Swapping side chains on a minibinder for Rpo4

The starting design is an 89-residue helical minibinder, modelled with its first two helices against DNA-directed RNA polymerase subunit Rpo4 from Thermococci.

Target sequence: MIGRKKLEEHYITIAEAKELLERRHAEGLAENPEEPMFYEARVSLEHAERFAKLKPEQARELKEKLMGLFDWINERIAAKLVDILPEDYLDIRVIFAKEEYMPTPEEAEEIIKVS

Starting binder: GPAEEAERAFYKNARTAHVLLQDDPNATLESYDALMRLVSAFELHRNDPDVIDETYEETAAVFRRRGVDELILSQLEKAYEAARRVAEQ

Modelled complex:
């Protein structure tokens, strides 16, 4: 997905974006089978196909669970956590490098357990 | 095994780079396209280290020219190192 976009004031995961892009592609094929998608959308779908690890339902459920785990995990951060699926503390440090709060090792372990 | 671990590491680091690009104001369509070329090179030419090396250098050059965050370049390098481990199997 090119750039991280708010969709109606919601940050979505790559898996959710894949679902939407697949629908747009199918609609585009019906309307203009020779050029069903603009270039940027096609690139976004190709990336979503490679990088989405979860089904969209699973991604939505995990995002909600992460948002409930700690109050400093907002929807934007939760979407990044779902998209990356951190395996260790180093992954957590990468995800939170530009955020106002850096989880402690114990908090990071809780995030990894949920994931 | 080691090849499967390296493949997982490649996709994890490439995915992480992609996610971080989404938040980087210096990322452009060229940045995403270059990363996809590296992923495609891995998928189609994983046993050809010359293709992997060349595609990585091209992607890194794009990232550097655009001034993307060094953390993103670090993830790209880790993806490259994993791809080389696969190629060496």
């Amino acid at each position: 997905m090119i750039g991280r976009k708010k969709l109606e004031e919601h940050y979505i995961t790559i898996a959710e974006a894949k679902e939407l892009l697949e629908r747009r592609h199918a609609e585009g094929l019906a309307e203009n089978p020779e050029e069903p998608m603009f270039y940027e959308a096609r690139v976004s779908l190709e990336h979503a196909e490679r990088f989405a690890k979860l089904k969209p339902e699973q991604a939505r459920e995990l995002k909600e669970k992460l948002m409930g785990l700690f109050d400093w995990i907002n929807e934007r951060i939760a979407a990044k956590l779902v998209d990356i699926l951190p395996e260790d503390y180093l992954d957590i440090r990468v995800i939170f490098a530009k955020e106002e709060y850096m989880p402690t090792p114990e908090e990071a372990e809780e995030i990894i357990k949920v994931s | 095994g080691p090849a499967e671990e390296a493949e997982r590491a490649f996709y994890k680091n490439a995915r992480t780079a992609h996610v971080l690009l989404q938040d980087d104001p210096n990322a452009t369509l060229e940045s995403y396209d270059a990363l996809m070329r590296l992923v495609s090179a891995f998928e189609l030419h994983r046993n050809d280290p010359d293709v992997i090396d060349e595609t990585y250098e091209e992607t890194a050059a794009v990232f550097r020219r655009r001034g993307v965050d060094e953390l993103i370049l670090s993830q790209l390098e880790k993806a490259y190192e994993a791809a080389r481990r696969v190629a060496e199997q």

On binder helix 1, Ala14, Arg15 and His18 gather around target Phe51, while Lys12 and Asp23 form salt bridges with target Asp91 and Lys80. Helix 2 covers target His47 and Arg50, and helix 4 and a nearby loop reach target Val94 and Lys98.

All structures and binding changes here are computed, not measured. Each mutant is built on the working design, initially this one, and replaces it only if predicted to bind better.

Q: Is there any binding benefit from Gln22 to Leu with Asp23 to Glu?

A: Neither benefit nor harm is predicted. Leu22 meets target Gly3, Arg4 and Ile14. The longer Glu23 bridges to target Arg76 as well as Lys80, but nears target Glu99, a like charge that may offset the gains.

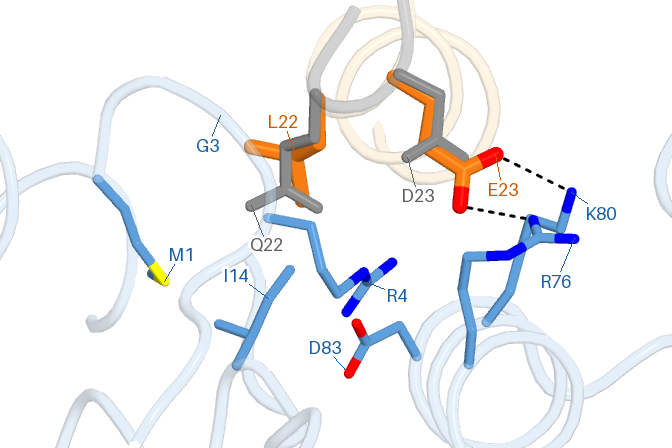
Gln22 to Leu and Asp23 to Glu (old side chains gray, new orange), with target Arg4, Ile14, Arg76 and Lys80 in blue. Dashes in these pictures mark polar contacts in a single prediction; a bond that most other predictions lack is treated as absent in the text.

Q: How does Tyr11 to Lys, Ala14 to Arg and Val39 to Ala compare with the working design?

A: Far behind in predicted binding. Lys11 finds no lasting partner, Arg14 still meets target Phe51, and Ala39 only grazes target Arg50. Adding positive charge near target Arg50 and Lys53 may be the cost.

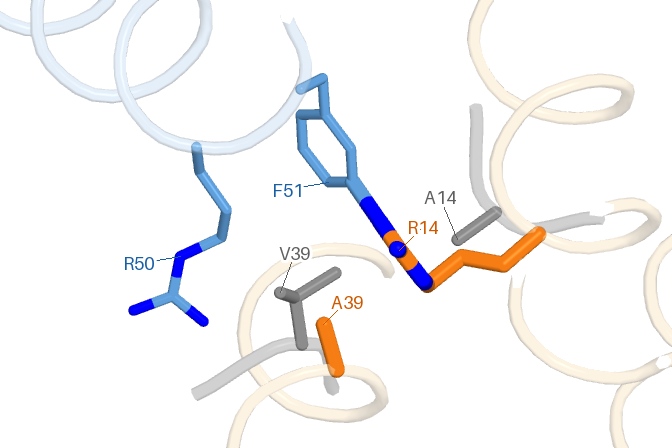
Ala14 to Arg and Val39 to Ala, with target Arg50 and Phe51.

Q: Should Arg15 to Lys, Tyr32 to His and Val39 to Tyr make binding worse?

A: Yes, far worse, by prediction. Lys15 keeps a hydrogen bond to the target backbone at Asp83 but loses the one at Ile84. Tyr39 settles against target Arg50 and Phe51 while binder Ala14 leaves that ring, possibly through crowding.

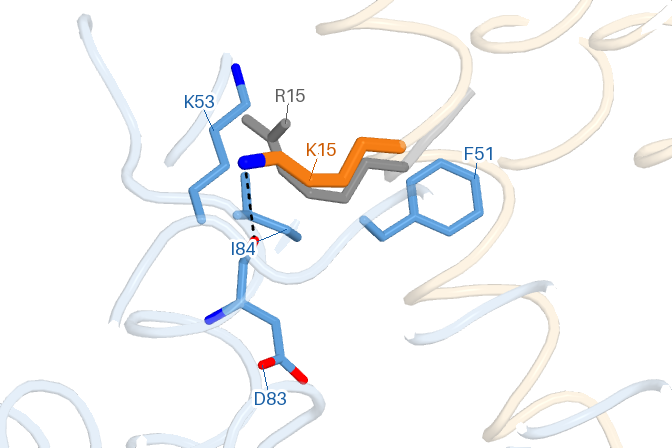
Arg15 to Lys, with target Phe51, Lys53, Asp83 and Ile84.

Q: Say we swap Arg15 to Gln and Asp23 to Lys. Gain, loss or no real change?

A: A large predicted loss. The binder cannot be placed reliably, so its new contacts are unknown. Repulsion is plausible, since Lys23 replaces the acid that paired with target Lys80.

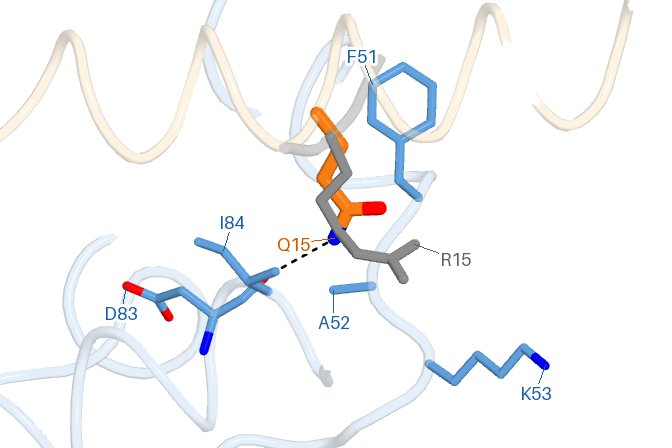
Arg15 to Gln, with target Phe51, Lys53, Asp83 and Ile84.

Q: Does a mutant with His18 to Tyr and Tyr32 to Phe retain less affinity?

A: No, it is predicted to hold more, and becomes the working design. Tyr18 keeps the hydrogen bond to target His47 and contact with Phe51, and its larger ring also reaches target Ile14, perhaps filling this hydrophobic patch better. Phe32 stays against target His47 without its former backbone hydrogen bond. Neither swap is tested alone.

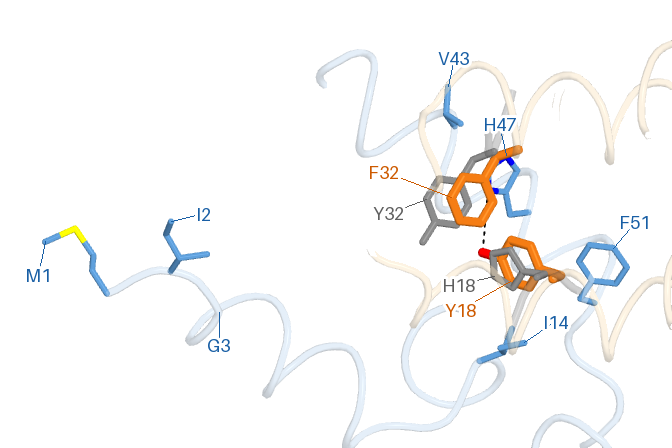
His18 to Tyr and Tyr32 to Phe, with target Ile14, His47 and Phe51.

Q: Any benefit from Asp23 to Gln, Leu29 to Trp and Glu43 to Gln?

A: None; the set is a predicted liability. The neutral amides give up salt bridges to target Lys80 and Arg50, which Trp29's new contact with target Val43 apparently cannot repay.

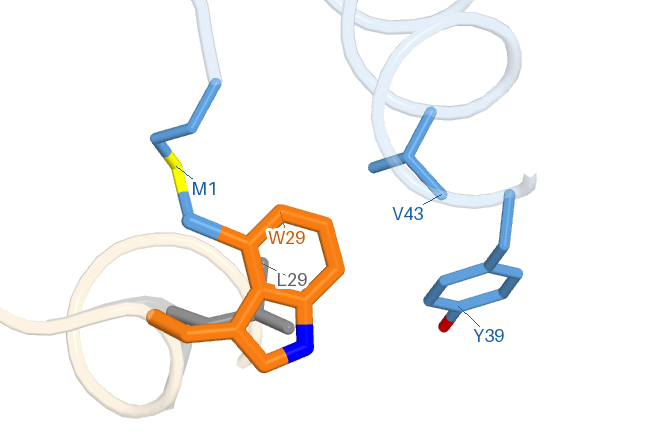
Leu29 to Trp, with target Tyr39 and Val43.

Q: How does Tyr18 to Phe, Val19 to Ile and Met36 to Ala stack up?

A: Far behind, as modelled. Lacking a hydroxyl, Phe18 loses the hydrogen bond to target His47, and little Ala36 no longer reaches target Arg50 or Phe51. These losses seem to outweigh Ile19's added contact with target Ile14.

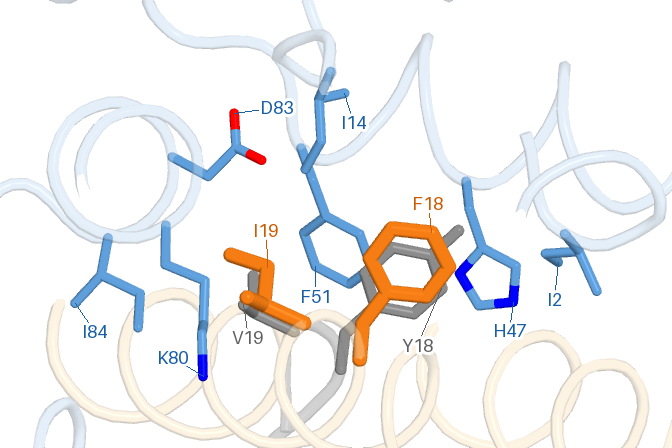
Val19 to Ile and Tyr18 to Phe, with target Ile14, His47, Phe51 and Ile84.

Q: Should we expect weaker binding from Met36 to Val, Asp69 to Glu and Leu71 to Trp?

A: Yes, it is predicted to weaken. The contacts do not explain why: Val36 keeps the same partners, Glu69 still pairs with target Lys98, and Trp71 spreads across target Val94, Ala97 and Lys98, although binder Ala14 loses target Phe51.

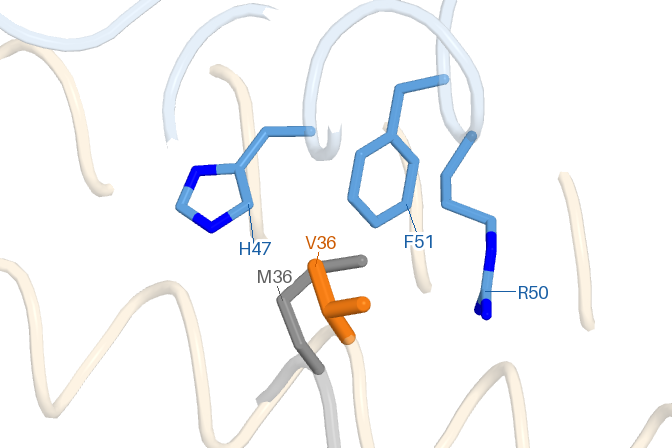
Met36 to Val, with target His47, Arg50 and Phe51.

Q: Suppose we introduce Asp23 to Glu and Leu29 to Pro. Gain, loss or neither?

A: A predicted gain, and both swaps enter the working design. Glu23 spans target Arg76 and Lys80, Pro29 makes no persistent contact, and binder Val39 now rests on target Phe51. The longer acid may help, but it came out level earlier in different company, so it cannot take sole credit.

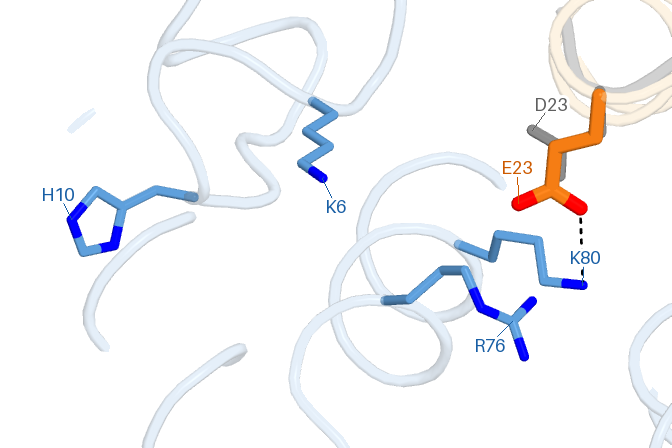
Asp23 to Glu, with target Arg76 and Lys80.

Q: Is less affinity retained with Arg8 to Tyr and Tyr18 to Lys?

A: Yes, far less is predicted. Position 8 trades a salt bridge with target Glu87 for a hydrogen bond. Lys18 loses target Ile14 and the bond to target His47, suggesting that a flexible, charged chain replaces the ring poorly.

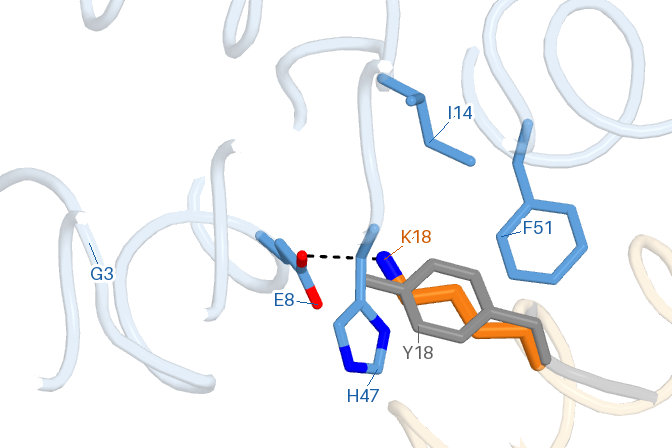
Tyr18 to Lys, with target Ile14, His47 and Phe51.

Q: Does binding benefit from Tyr18 to Phe with Glu43 to Arg?

A: No, the pair is a large predicted liability. Phe18 preserves the ring contacts but drops the hydrogen bond to target His47. Arg43 puts a positive charge beside target Arg50, probably turning attraction into repulsion.

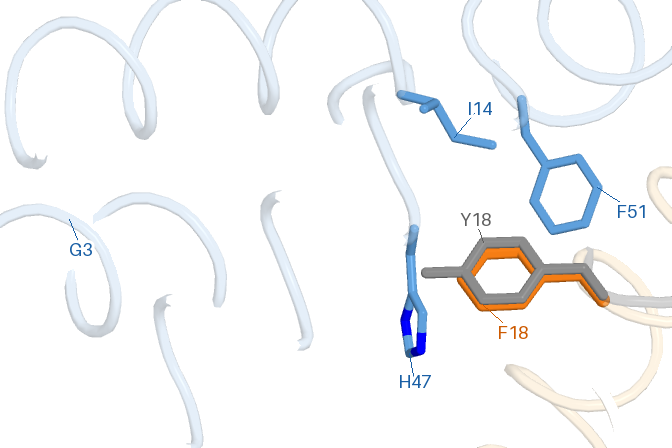
Tyr18 to Phe, with target Ile14, His47 and Phe51.

Q: Where does Phe32 to Trp with Asp69 to Gln stand against the working design?

A: Behind it in computed binding. Trp32 lies against target His47, gaining no partner for its bulk. Gln69 touches target Lys98 without a salt bridge, a plausible source of the decline.

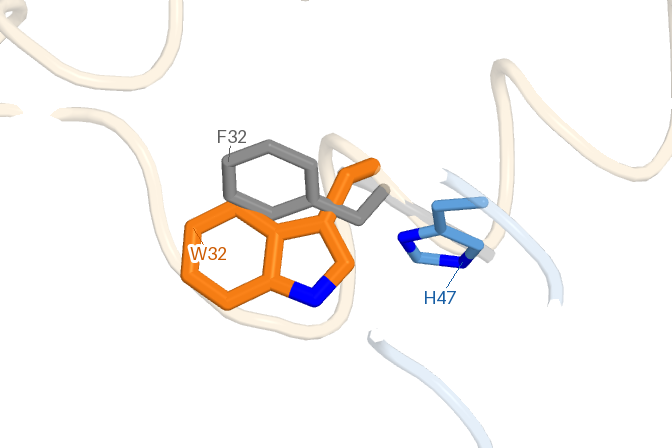
Phe32 to Trp, with target His47.

Q: Should a mutant with Glu23 to Gln, Asp69 to Gly and Leu71 to Lys bind worse?

A: Yes, much worse in the prediction. Gln23 hydrogen-bonds to target Lys80, Gly69 loses its partner, and Lys71 brings charge to nonpolar target Val94 and Ala97. Losing the salt bridges to target Arg76, Lys80 and Lys98 together probably matters.

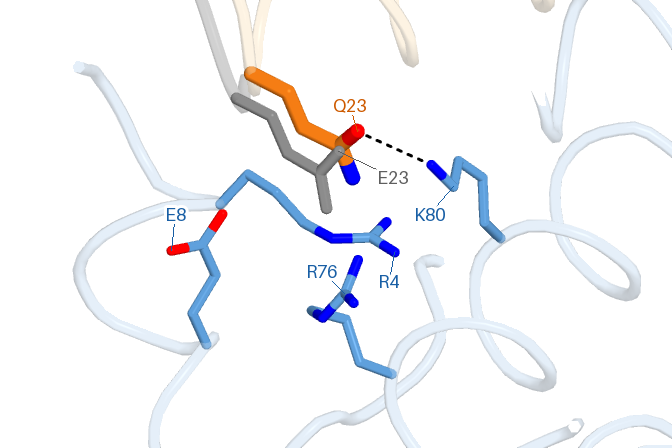
Glu23 to Gln, with target Arg76 and Lys80.

Q: Say we build in Arg15 to Val and Gln75 to Ile. Gain, loss or no real change?

A: No real change is predicted. Val15 keeps target Phe51 and gives up the backbone hydrogen bonds, but also removes a like charge beside target Lys53. Ile75 sits against target Val94, and binder Lys12 gains a bridge to target Glu87. These effects may cancel.

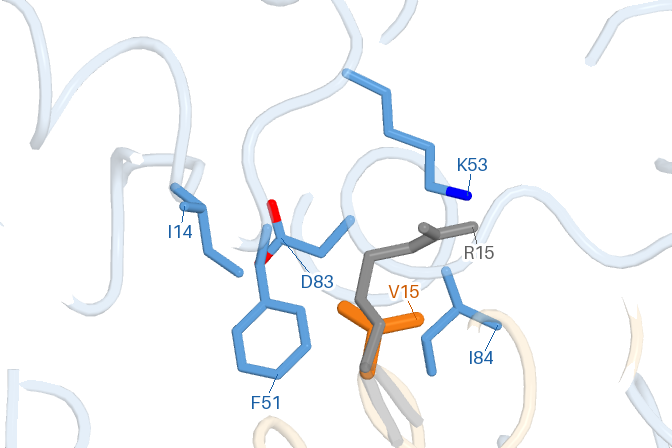
Arg15 to Val, with target Phe51, Lys53, Asp83 and Ile84.

Q: Does Met36 to Asn with Gln75 to Pro leave less affinity?

A: Yes, less is expected. Asn36 hydrogen-bonds to target Arg50 but leaves target His47 and Phe51, and binder Tyr18 loses its hydrogen bond. Pro75 has no stable contact and may disturb helix 4.

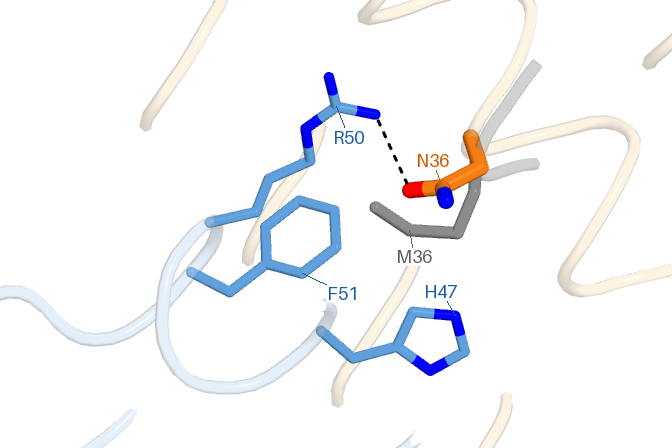
Met36 to Asn, with target His47, Arg50 and Phe51.

Q: Any benefit from Gln22 to Leu, Glu23 to Asn and Asp69 to Gln?

A: None; predicted binding falls sharply. Leu22 finds no regular partner, while Asn23 and Gln69 merely brush target Lys80 and Lys98. Amides again look like poor substitutes for acids facing basic residues.

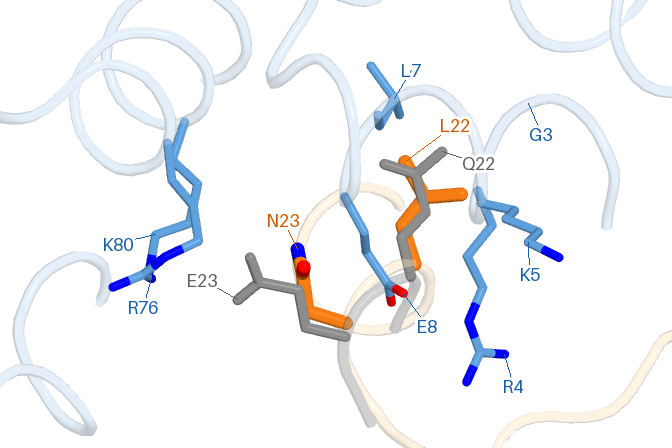
Gln22 to Leu and Glu23 to Asn, with target Arg4, Arg76 and Lys80.

Q: How does Tyr11 to Asp, Thr16 to Ile and Glu43 to Asp stack up?

A: Ahead in predicted binding, so all three are kept. Where Tyr11 had no consistent partner, Asp11 bridges to target Arg50 and Lys53. Ile16 offers target Ile84 a more hydrophobic neighbor, and Asp43 preserves the bridge to target Arg50. Better charge matching is a likely contributor, though no swap is isolated.

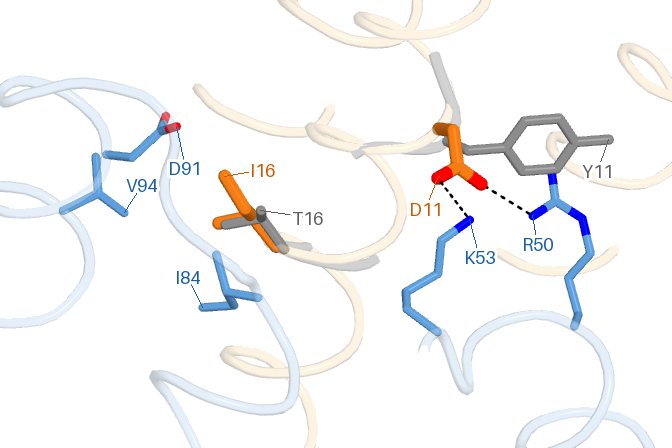
Thr16 to Ile and Tyr11 to Asp, with target Arg50, Lys53 and Ile84.

The best design carries Asp11, Ile16, Tyr18, Glu23, Pro29, Phe32 and Asp43. Its interface is confidently modelled, and it is predicted to bind far better than the start.

Final binder: GPAEEAERAFDKNARIAYVLLQEDPNATPESFDALMRLVSAFDLHRNDPDVIDETYEETAAVFRRRGVDELILSQLEKAYEAARRVAEQ

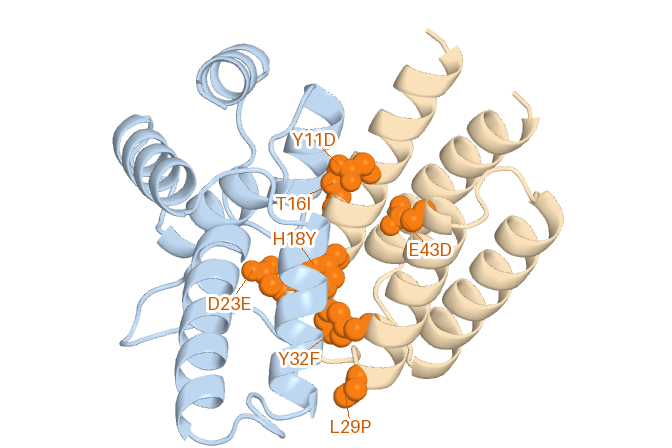
The final complex, with the target pale blue, the binder pale orange and side chains changed from the start as orange spheres.

Against this target, the predictions favor a snug center surrounded by matched charges, though every lesson comes from combined swaps. The center prefers tyrosine at binder position 18, its ring against target Ile14 and Phe51 and its hydroxyl available to target His47. Binder Met36 and small Ala14 also cover target Phe51, while nonpolar Ile16 and Val19 meet target Ile84.

Around that center, the predictions favor acids at binder positions 11 and 43 for target Arg50, at 23 for target Arg76 and Lys80, and at 69 for target Lys98. Binder Arg8 and Lys12 complement target Glu87 and Asp91, whereas binder Arg15 appears replaceable in at least one combination. The changes to avoid, by prediction, are neutralizing or reversing the acids, adding positive charge near target Arg50, removing Tyr18's hydroxyl or ring, and shortening Met36.